An arginine sets the character of this site. It sits on an exposed strand of the phage head-tail joining protein from Actinorhabdospora filicis, and it offers a binder two different things: a positive charge at the tip of its side chain and hydrogen-bonding groups along its backbone. Around it lie greasy and aromatic-friendly surfaces, including a leucine, a histidine and a proline.

The target, possibly one domain of the full protein, is: MVSVQRRRGHLVTIYPSKTVVDARGNSIDIVDWDTPHTVRAAIIPQRSGKAELPGQLAINVVRLLCRADIPNVTLQSRVVWDGRHWDIAAPPALHTGTRATRHWSIDIRERPGGD

The binder is a nanobody, a single antibody domain that reaches its target mainly through three loops, CDR1 to CDR3. The starting design is: QVQLQESGGGLVQAGGSLRLSCAASERLSDSLGMGWFRQGPGKEREFAAAIILEINRTYYADSVKGRFTISRDNDKNTVYLQMNSLKPDDTAVYYCAASDDDEYFRPGDEKSYDYWGQGTQVTVSS

Computed backbone of the complex, before any changes:
């Protein structure tokens, strides 16, 4: 029997963070745009955020559930999904229950106005 | 077993163009992506370009951005690499590759690719 349930997830691109030295010699974390990871993830809607200023788009928050391990996913990482850029809203959480239920939970929020 | 067939390599003058094609022998139902790698004389094989088939999202190595374009045929198991403004440093054997993973794909990582073509030679003369 061929499993067709794996196609119910969505494709999400995650750019991890990396540490670089800025012009003043300080270590800072930035998005590592050279290291995309494409993962199949379940997308679970969360409460929509309220626009902070007139004319801003409402800010959506969603939860990604994925089985793949992705190194260096931090608050400085970036997610691209649904043609939009998303920030990491909370540090990723690993849920280790059984092997069949092991997954990462990654909360993301939409960036106003794109990048 | 999936087989990949490259075509379109050859000899070209610097500044010229070539278009490579890669056809898969059968549908890759569990594949997230296909890509191109290259190995120049005396060098390690390096990433050039990749495409995520389901969403047509493309990725390029810095050395080829703006000059190379990867694309796919919507109705075929074929990807193309359009190479413009070729330089002698682009001389290499170009390999087509495809993943066999439906959950994870990293375009620039050779370990994400399960099927590899035999390679086609591209030679750029000065």
């Amino acid at each position: 029997m061929v499993s067709v349930q794996r196609r119910r997830g969505h494709l999400v691109t995650i750019y991890p963070s990396k540490t670089v030295v800025d012009a003043r010699g300080n270590s800072i974390d930035i998005v590592d745009w050279d290291t995309p990871h494409t993962v199949r993830a379940a997308i679970i809607p969360q409460r929509s955020g309220k626009a902070e200023l007139p004319g801003q788009l409402a800010i959506n928050v969603v939860r990604l559930l994925c089985r793949a391990d992705i190194p260096n996913v931090t608050l400085q990482s970036r997610v691209v999904w649904d043609g939009r850029h998303w920030d990491i809203a909370a540090p990723p959480a690993l849920h280790t229950g059984t092997r069949a239920t092991r997954h990462w939970s990654i909360d993301i929020r939409e960036r106003p106005g794109g990048d | 077993q999936v087989q990949l067939q490259e075509s379109g390599g050859g000899l070209v003058q610097a500044g010229g163009s070539l278009r490579l094609s890669c056809a898969a022998s059968e549908r890759l139902s569990d594949s997230l992506g296909m890509g191109w790698f290259r190995q120049g004389p005396g060098k390690e094989r390096e990433f050039a370009a990749a495409i995520i088939l389901e969403i047509n999202r493309t990725y390029y190595a810095d050395s080829v951005k703006g000059r190379f374009t990867i694309s796919r045929d919507n109705d075929k198991n074929t990807v193309y690499l359009q190479m413009n403004s070729l330089k002698p440093d682009d001389t290499a054997v170009y390999y087509c590759a495809a993943s066999d993973d439906d959950e994870y794909f990293r375009p620039g990582d050779e370990k994400s690719y399960d099927y590899w073509g035999q390679g086609t030679q591209v030679t750029v003369s000065s």

Residues are numbered sequentially along each chain, not by an antibody scheme. The arginine is target R40. In the starting model, binder E54 in CDR2 forms a salt bridge with it, as does D102 in CDR3, while the backbones of D102 and E103 hydrogen-bond to it. Further along CDR3, Y104 packs against target H37, V39 and A68, F105 pairs backbone to backbone with target T38, and P107 rests on target P36. From CDR1 and CDR2, L32 and E54 cover target L11, I52 covers T38, and Y59 covers P36.

Every structure and every verdict on binding here is computed; nothing has been measured. Each variant is compared with the incumbent, the best design so far, and an edit is carried forward only if it is predicted to improve on it.

The first variant is F105W, in CDR3. Computationally, the binder carrying F105W binds far less favorably than the incumbent. F105 pairs with target T38 through its backbone, whereas W105 has no reliably predicted placement, so its contacts cannot be read. Tryptophan is larger than phenylalanine, and its bulk may be hard to fit here. F105 stays.

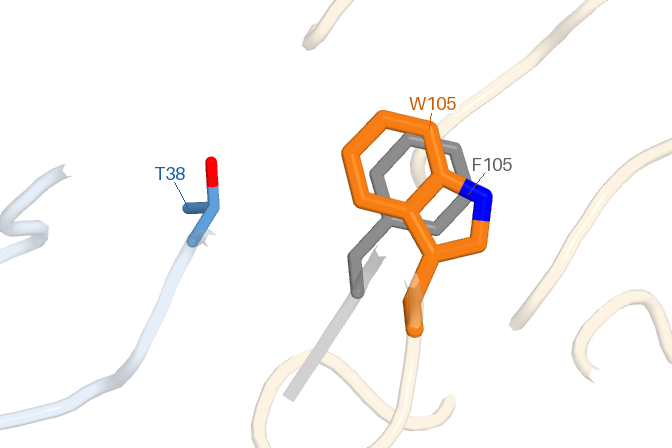
Close-up of F105W, laid onto the earlier design's pose, with the old side chain gray, the new one orange and target residue T38 blue. Dashes in these pictures mark polar contacts in a single prediction; a bond that most other predictions lack is treated as absent in the text.

Next comes R57E, in CDR2. With R57E, the binder is expected to bind less tightly. R57 only grazes target T13 and V80, and E57 still grazes T13, so little changes locally. Elsewhere, the salt bridge between binder D102 and target R40 disappears. The swap turns a positive charge into a negative one, and that reversal may be what is unwelcome. R57 stays.

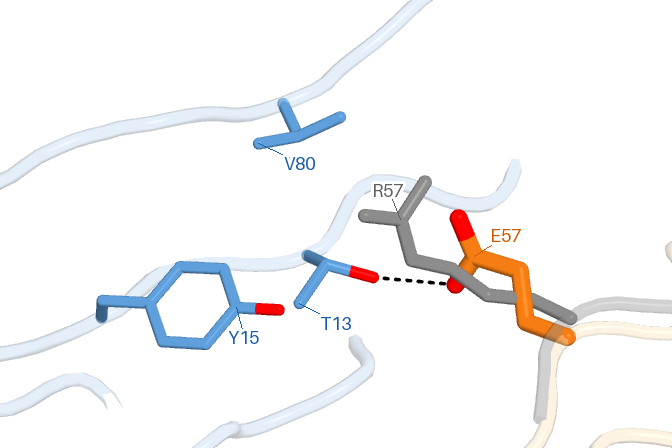
Close-up of R57E with target residues T13, Y15 and V80.

The next variant returns to CDR3 with F105V. Its predicted effect on target engagement is an improvement relative to the incumbent. V105 keeps the backbone pairing with target T38 and adds side-chain packing on that residue, while neighboring Y104 gains packing on target I70. The D102 salt bridge with R40 is lost, as is R106's packing on target T35. A plausible inference is that a compact, greasy side chain suits the surface by T38. V105 is carried forward.

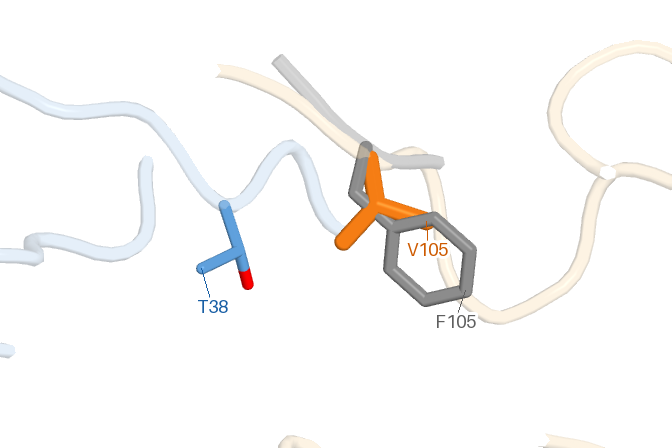
Close-up of F105V with target residue T38.

V105T then changes the same position. Computationally, the binder carrying V105T binds far less favorably than the incumbent. V105 both pairs with and packs on target T38; T105 has no dependable modelled placement. Threonine is close to valine in size but carries a polar hydroxyl, so polarity is the likelier problem. V105 stays.

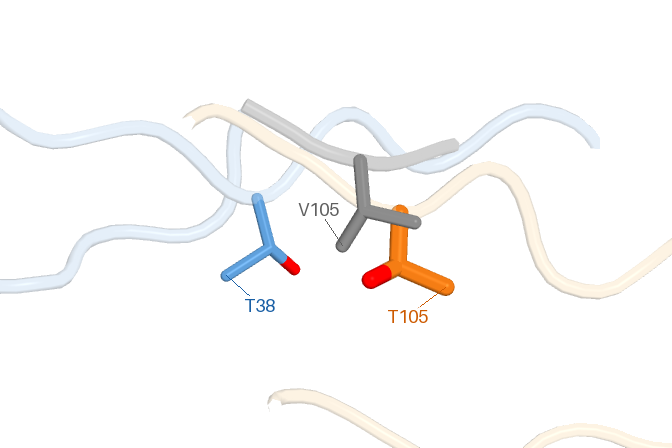
Close-up of V105T with target residue T38.

P107H lies two residues further along CDR3. With P107H, the binder is expected to bind less tightly, even though its contacts look richer. P107 simply packs on target P36. H107 keeps that packing, adds backbone pairing with P36, and reaches H37 and T38, with a hydrogen bond to T38. R106 also regains its packing on T35. The contacts do not explain the result, and they are a reminder that a longer list of them is not a better prediction. P107 stays.

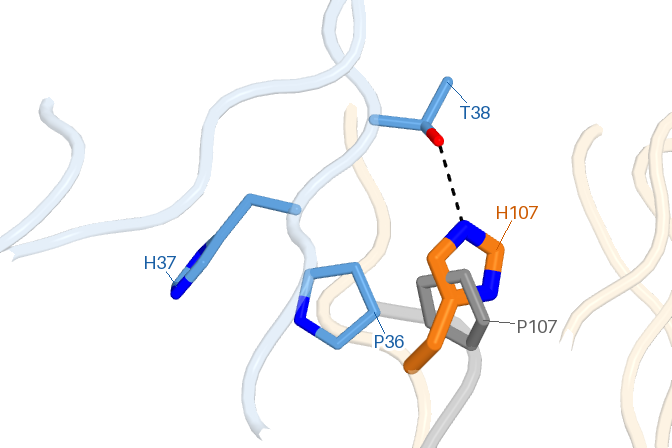
Close-up of P107H with target residues P36, H37 and T38.

Y59R moves to the end of CDR2. Its predicted effect on target engagement is a large reduction relative to the incumbent. Y59 packs on target P36 and hydrogen-bonds to T13. R59 still packs on P36 and gains a hydrogen bond to the backbone of D34, but the bond to T13 goes, and Y104 loses its packing on I70. The edit replaces an aromatic ring with a charged chain, which may suit the proline surface less well. Y59 stays.

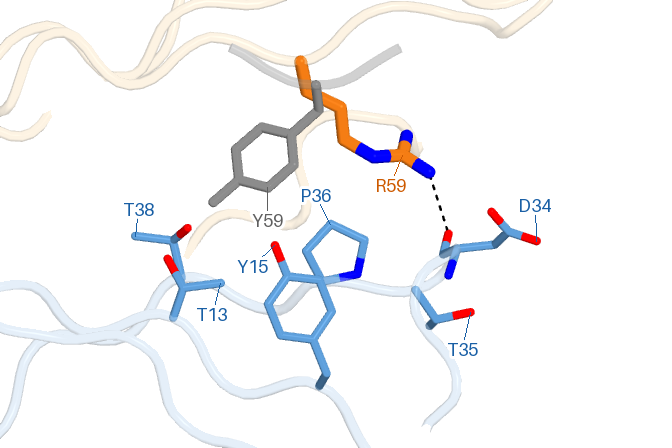
Close-up of Y59R with target residues T13, Y15, D34, T35, P36 and T38.

Y104N alters the CDR3 tyrosine that faces target H37. Computationally, the binder carrying Y104N binds far less favorably than the incumbent. Y104 hydrogen-bonds to H37 and packs on H37, V39, R67 and I70. N104 keeps the H37 bond, touches V39 and A68, and adds a hydrogen bond to the backbone of D69, yet gives up R67 and I70. The backbone bonds from D102 and E103 to R40 vanish too. Asparagine is smaller and has no ring, so lost aromatic cover is a reasonable suspect. Y104 stays.

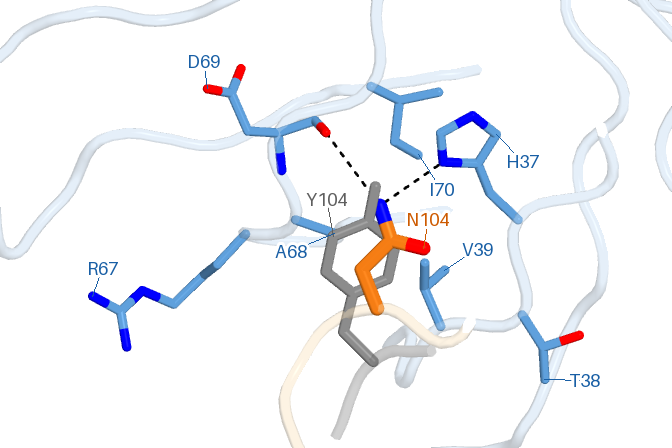
Close-up of Y104N with target residues H37, T38, V39, R67, A68, D69 and I70.

E54Y touches the CDR2 acid opposite R40. With E54Y, the binder is expected to bind much less tightly. E54 packs on target L11 and forms a salt bridge with R40; Y54 cannot be placed with confidence. Tyrosine has no negative charge to offer the arginine, which probably matters here. E54 stays.

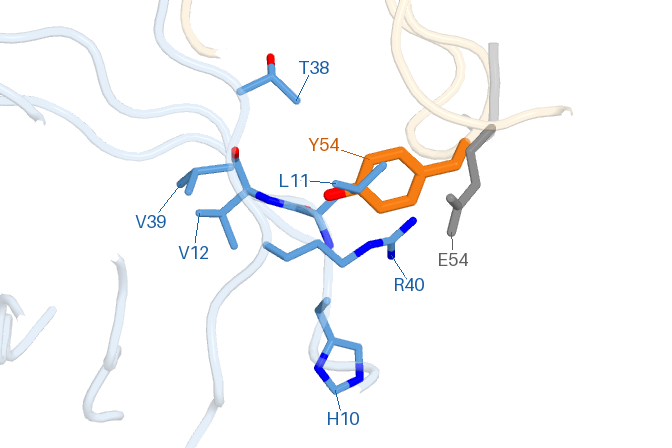
Close-up of E54Y, laid onto the earlier design's pose, with target residues H10, L11, V12, T38, V39 and R40.

D101Y sits near the start of the CDR3 stretch that meets the target. Its predicted effect on target engagement is a large reduction relative to the incumbent. D101 makes no steady contact with the target, and Y101 has no trustworthy modelled position, so the contacts leave the result unexplained. D101 stays.

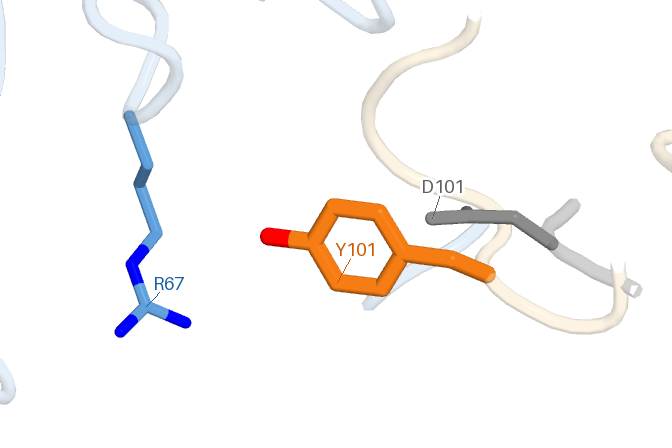
Close-up of D101Y with target residue R67.

I55V is a subtle edit in CDR2, removing a single carbon. Computationally, the binder carrying I55V binds far less favorably than the incumbent. Both I55 and V55 pack on target L11. Valine's smaller size may leave L11 less well covered, but the recorded contacts do not account for so large a drop. I55 stays.

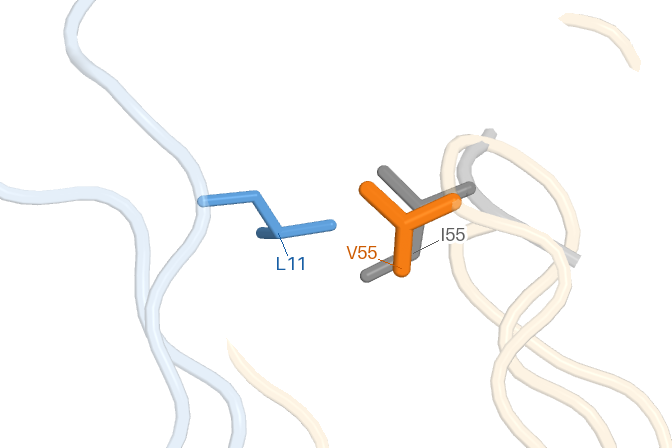
Close-up of I55V with target residue L11.

E103G strips the side chain from a CDR3 residue beside R40. With E103G, the binder is expected to bind less tightly. E103 pairs backbone to backbone with target R40; G103 only grazes T38, V39 and A68. The whole pose shifts: D101 picks up a salt bridge with R40 and R106 packs on T35, but D102 loses its backbone bond to R40 and Y59 its bond to T13. The shift also relieves a like-charge approach between binder D62 and target D34. The lost backbone pairing may contribute, though so many simultaneous changes blur the cause. E103 stays.

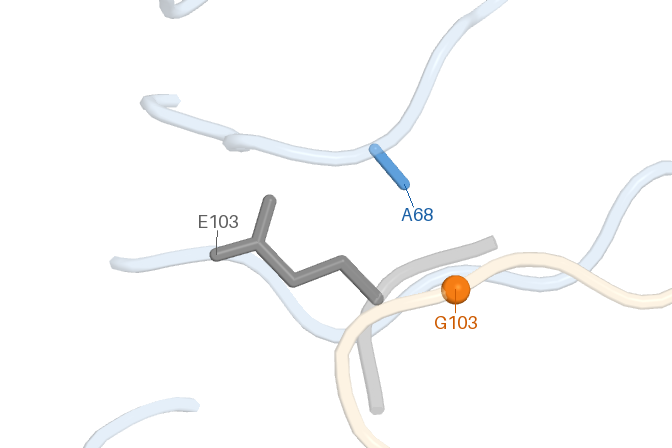
Close-up of E103G, the old binder laid onto the new pose, with target residue A68.

G108L adds a side chain just after P107. Its predicted effect on target engagement is an improvement relative to the incumbent. G108 makes no steady contact, whereas L108 packs on target P36. Y59's bond to T13 is lost, and D62 no longer sits close to D34. The likeliest gain is greasy cover over the proline. L108 joins V105 in the incumbent.

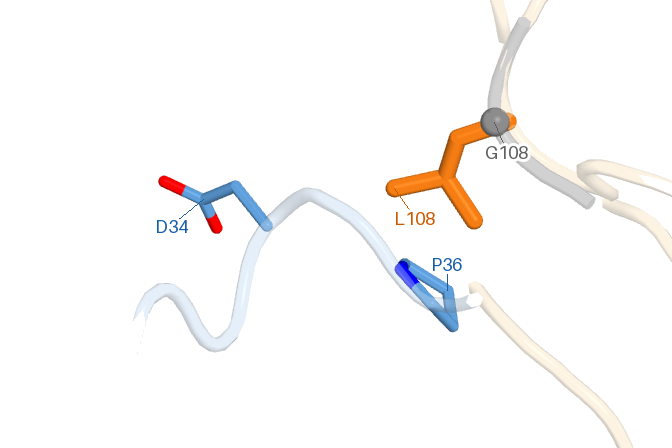
Close-up of G108L with target residues D34 and P36.

E54W returns to the acid opposite R40. Computationally, the binder carrying E54W binds far less favorably than the incumbent. W54 keeps the packing on target L11 but loses the salt bridge with R40, and L32 and I52 lose their packing on L11 and T38. Keeping contact with L11 is evidently not enough in the model; the missing charge is a likely reason. E54 stays.

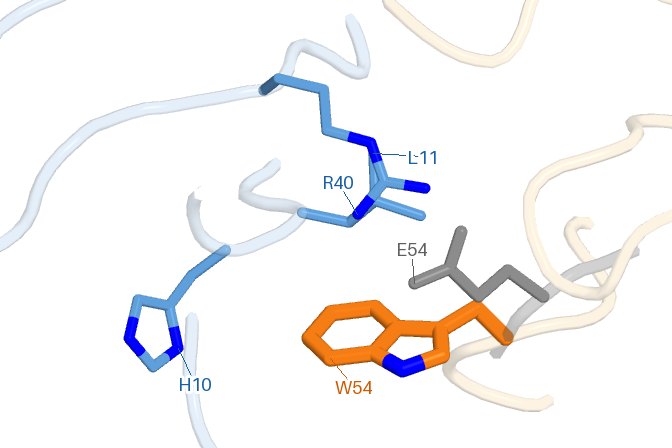
Close-up of E54W with target residues H10, L11 and R40.

E103Y places a ring beside R40. With E103Y, the binder is expected to bind about as tightly. Y103 keeps the backbone pairing with target R40, although E103's side-chain packing on it is lost. The preserved pairing may be why the swap is tolerated. With no predicted gain, E103 stays.

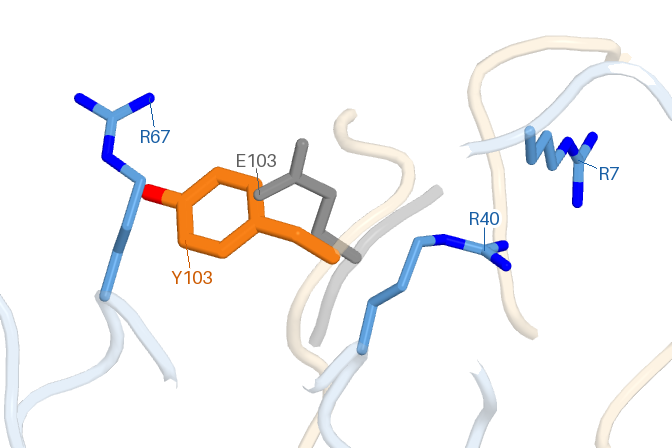
Close-up of E103Y with target residues R7, R40 and R67.

E54Y now appears again, this time alongside L108. Its predicted effect on target engagement is once more a large reduction relative to the incumbent. E54's packing on L11 and salt bridge with R40 give way to a tyrosine with no confident placement. The new background does not rescue the edit, in keeping with a need for negative charge. E54 stays.

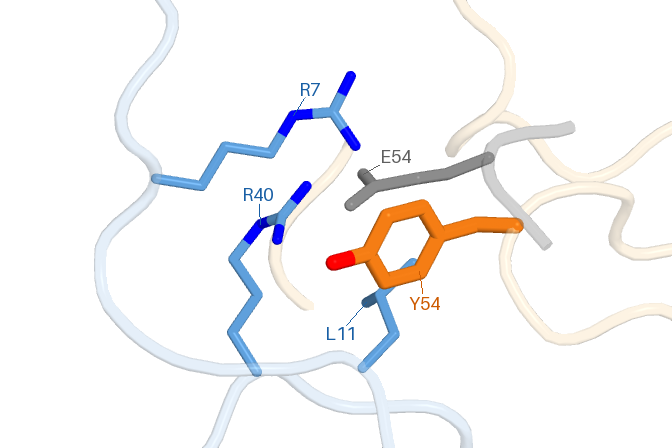
Close-up of E54Y with target residues R7, L11 and R40.

R57S removes the charge at position 57 without reversing it. Computationally, the binder carrying R57S binds comparably to the incumbent. R57's light touches on target T13 and V80 disappear, and S57 makes no steady contact. Those touches therefore seem dispensable in the model. R57 stays.

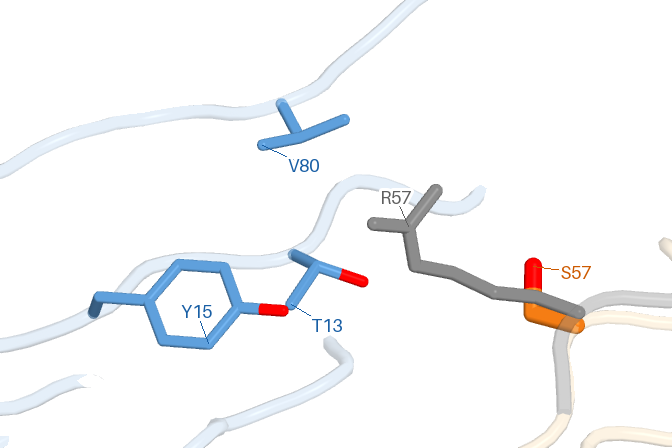
Close-up of R57S with target residues T13, Y15 and V80.

Y59H exchanges one aromatic ring for another. With Y59H, the binder is expected to bind about as tightly. Both Y59 and H59 pack on target P36, so a ring of either kind appears to serve. Y59 stays.

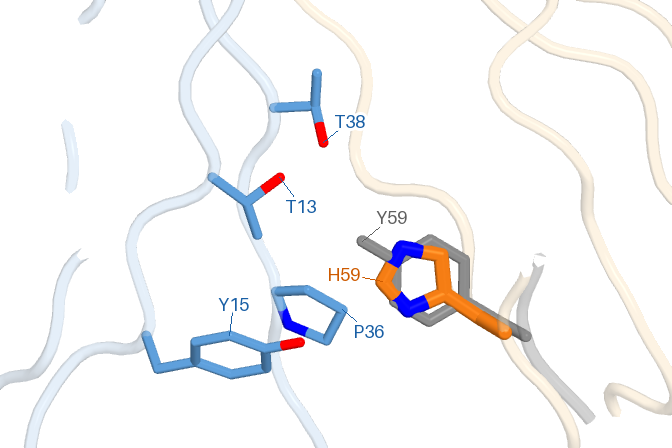
Close-up of Y59H with target residues T13, Y15, P36 and T38.

The overall best is the incumbent carrying F105V/G108L, predicted to bind far better than the starting design: QVQLQESGGGLVQAGGSLRLSCAASERLSDSLGMGWFRQGPGKEREFAAAIILEINRTYYADSVKGRFTISRDNDKNTVYLQMNSLKPDDTAVYYCAASDDDEYVRPLDEKSYDYWGQGTQVTVSS

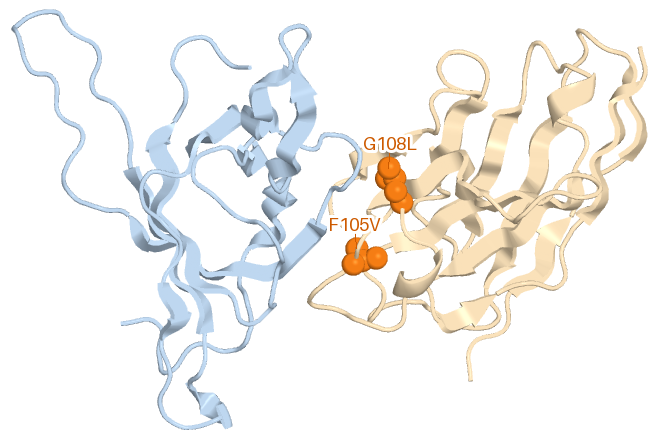
The whole final complex, target pale blue and binder pale orange, with the side chains that differ from the start as orange spheres.

What does this target want from a binder? Around R40, the predictions favor an acid at position 54: both aromatic replacements fare far worse, even when L11 stays covered. At 103 they favor a residue that keeps the backbone pairing with R40; glutamate and tyrosine do, glycine does not. Against T38, position 105 favors a small, greasy side chain, with valine ahead of phenylalanine and both tryptophan and threonine far behind.

P36 favors nonpolar or aromatic cover: leucine at 108, tyrosine or histidine at 59, but not arginine there. Proline remains preferred over histidine at 107, for reasons the contacts do not show. Tyrosine at 104 is favored for covering the surface around H37, and isoleucine at 55 for covering L11. Position 57 tolerates serine, while glutamate is disfavored, though the two were tested in different backgrounds. Position 101 disfavors tyrosine, without a clear reason. Above all, the predictions favor contacts of the right character over contacts in greater number.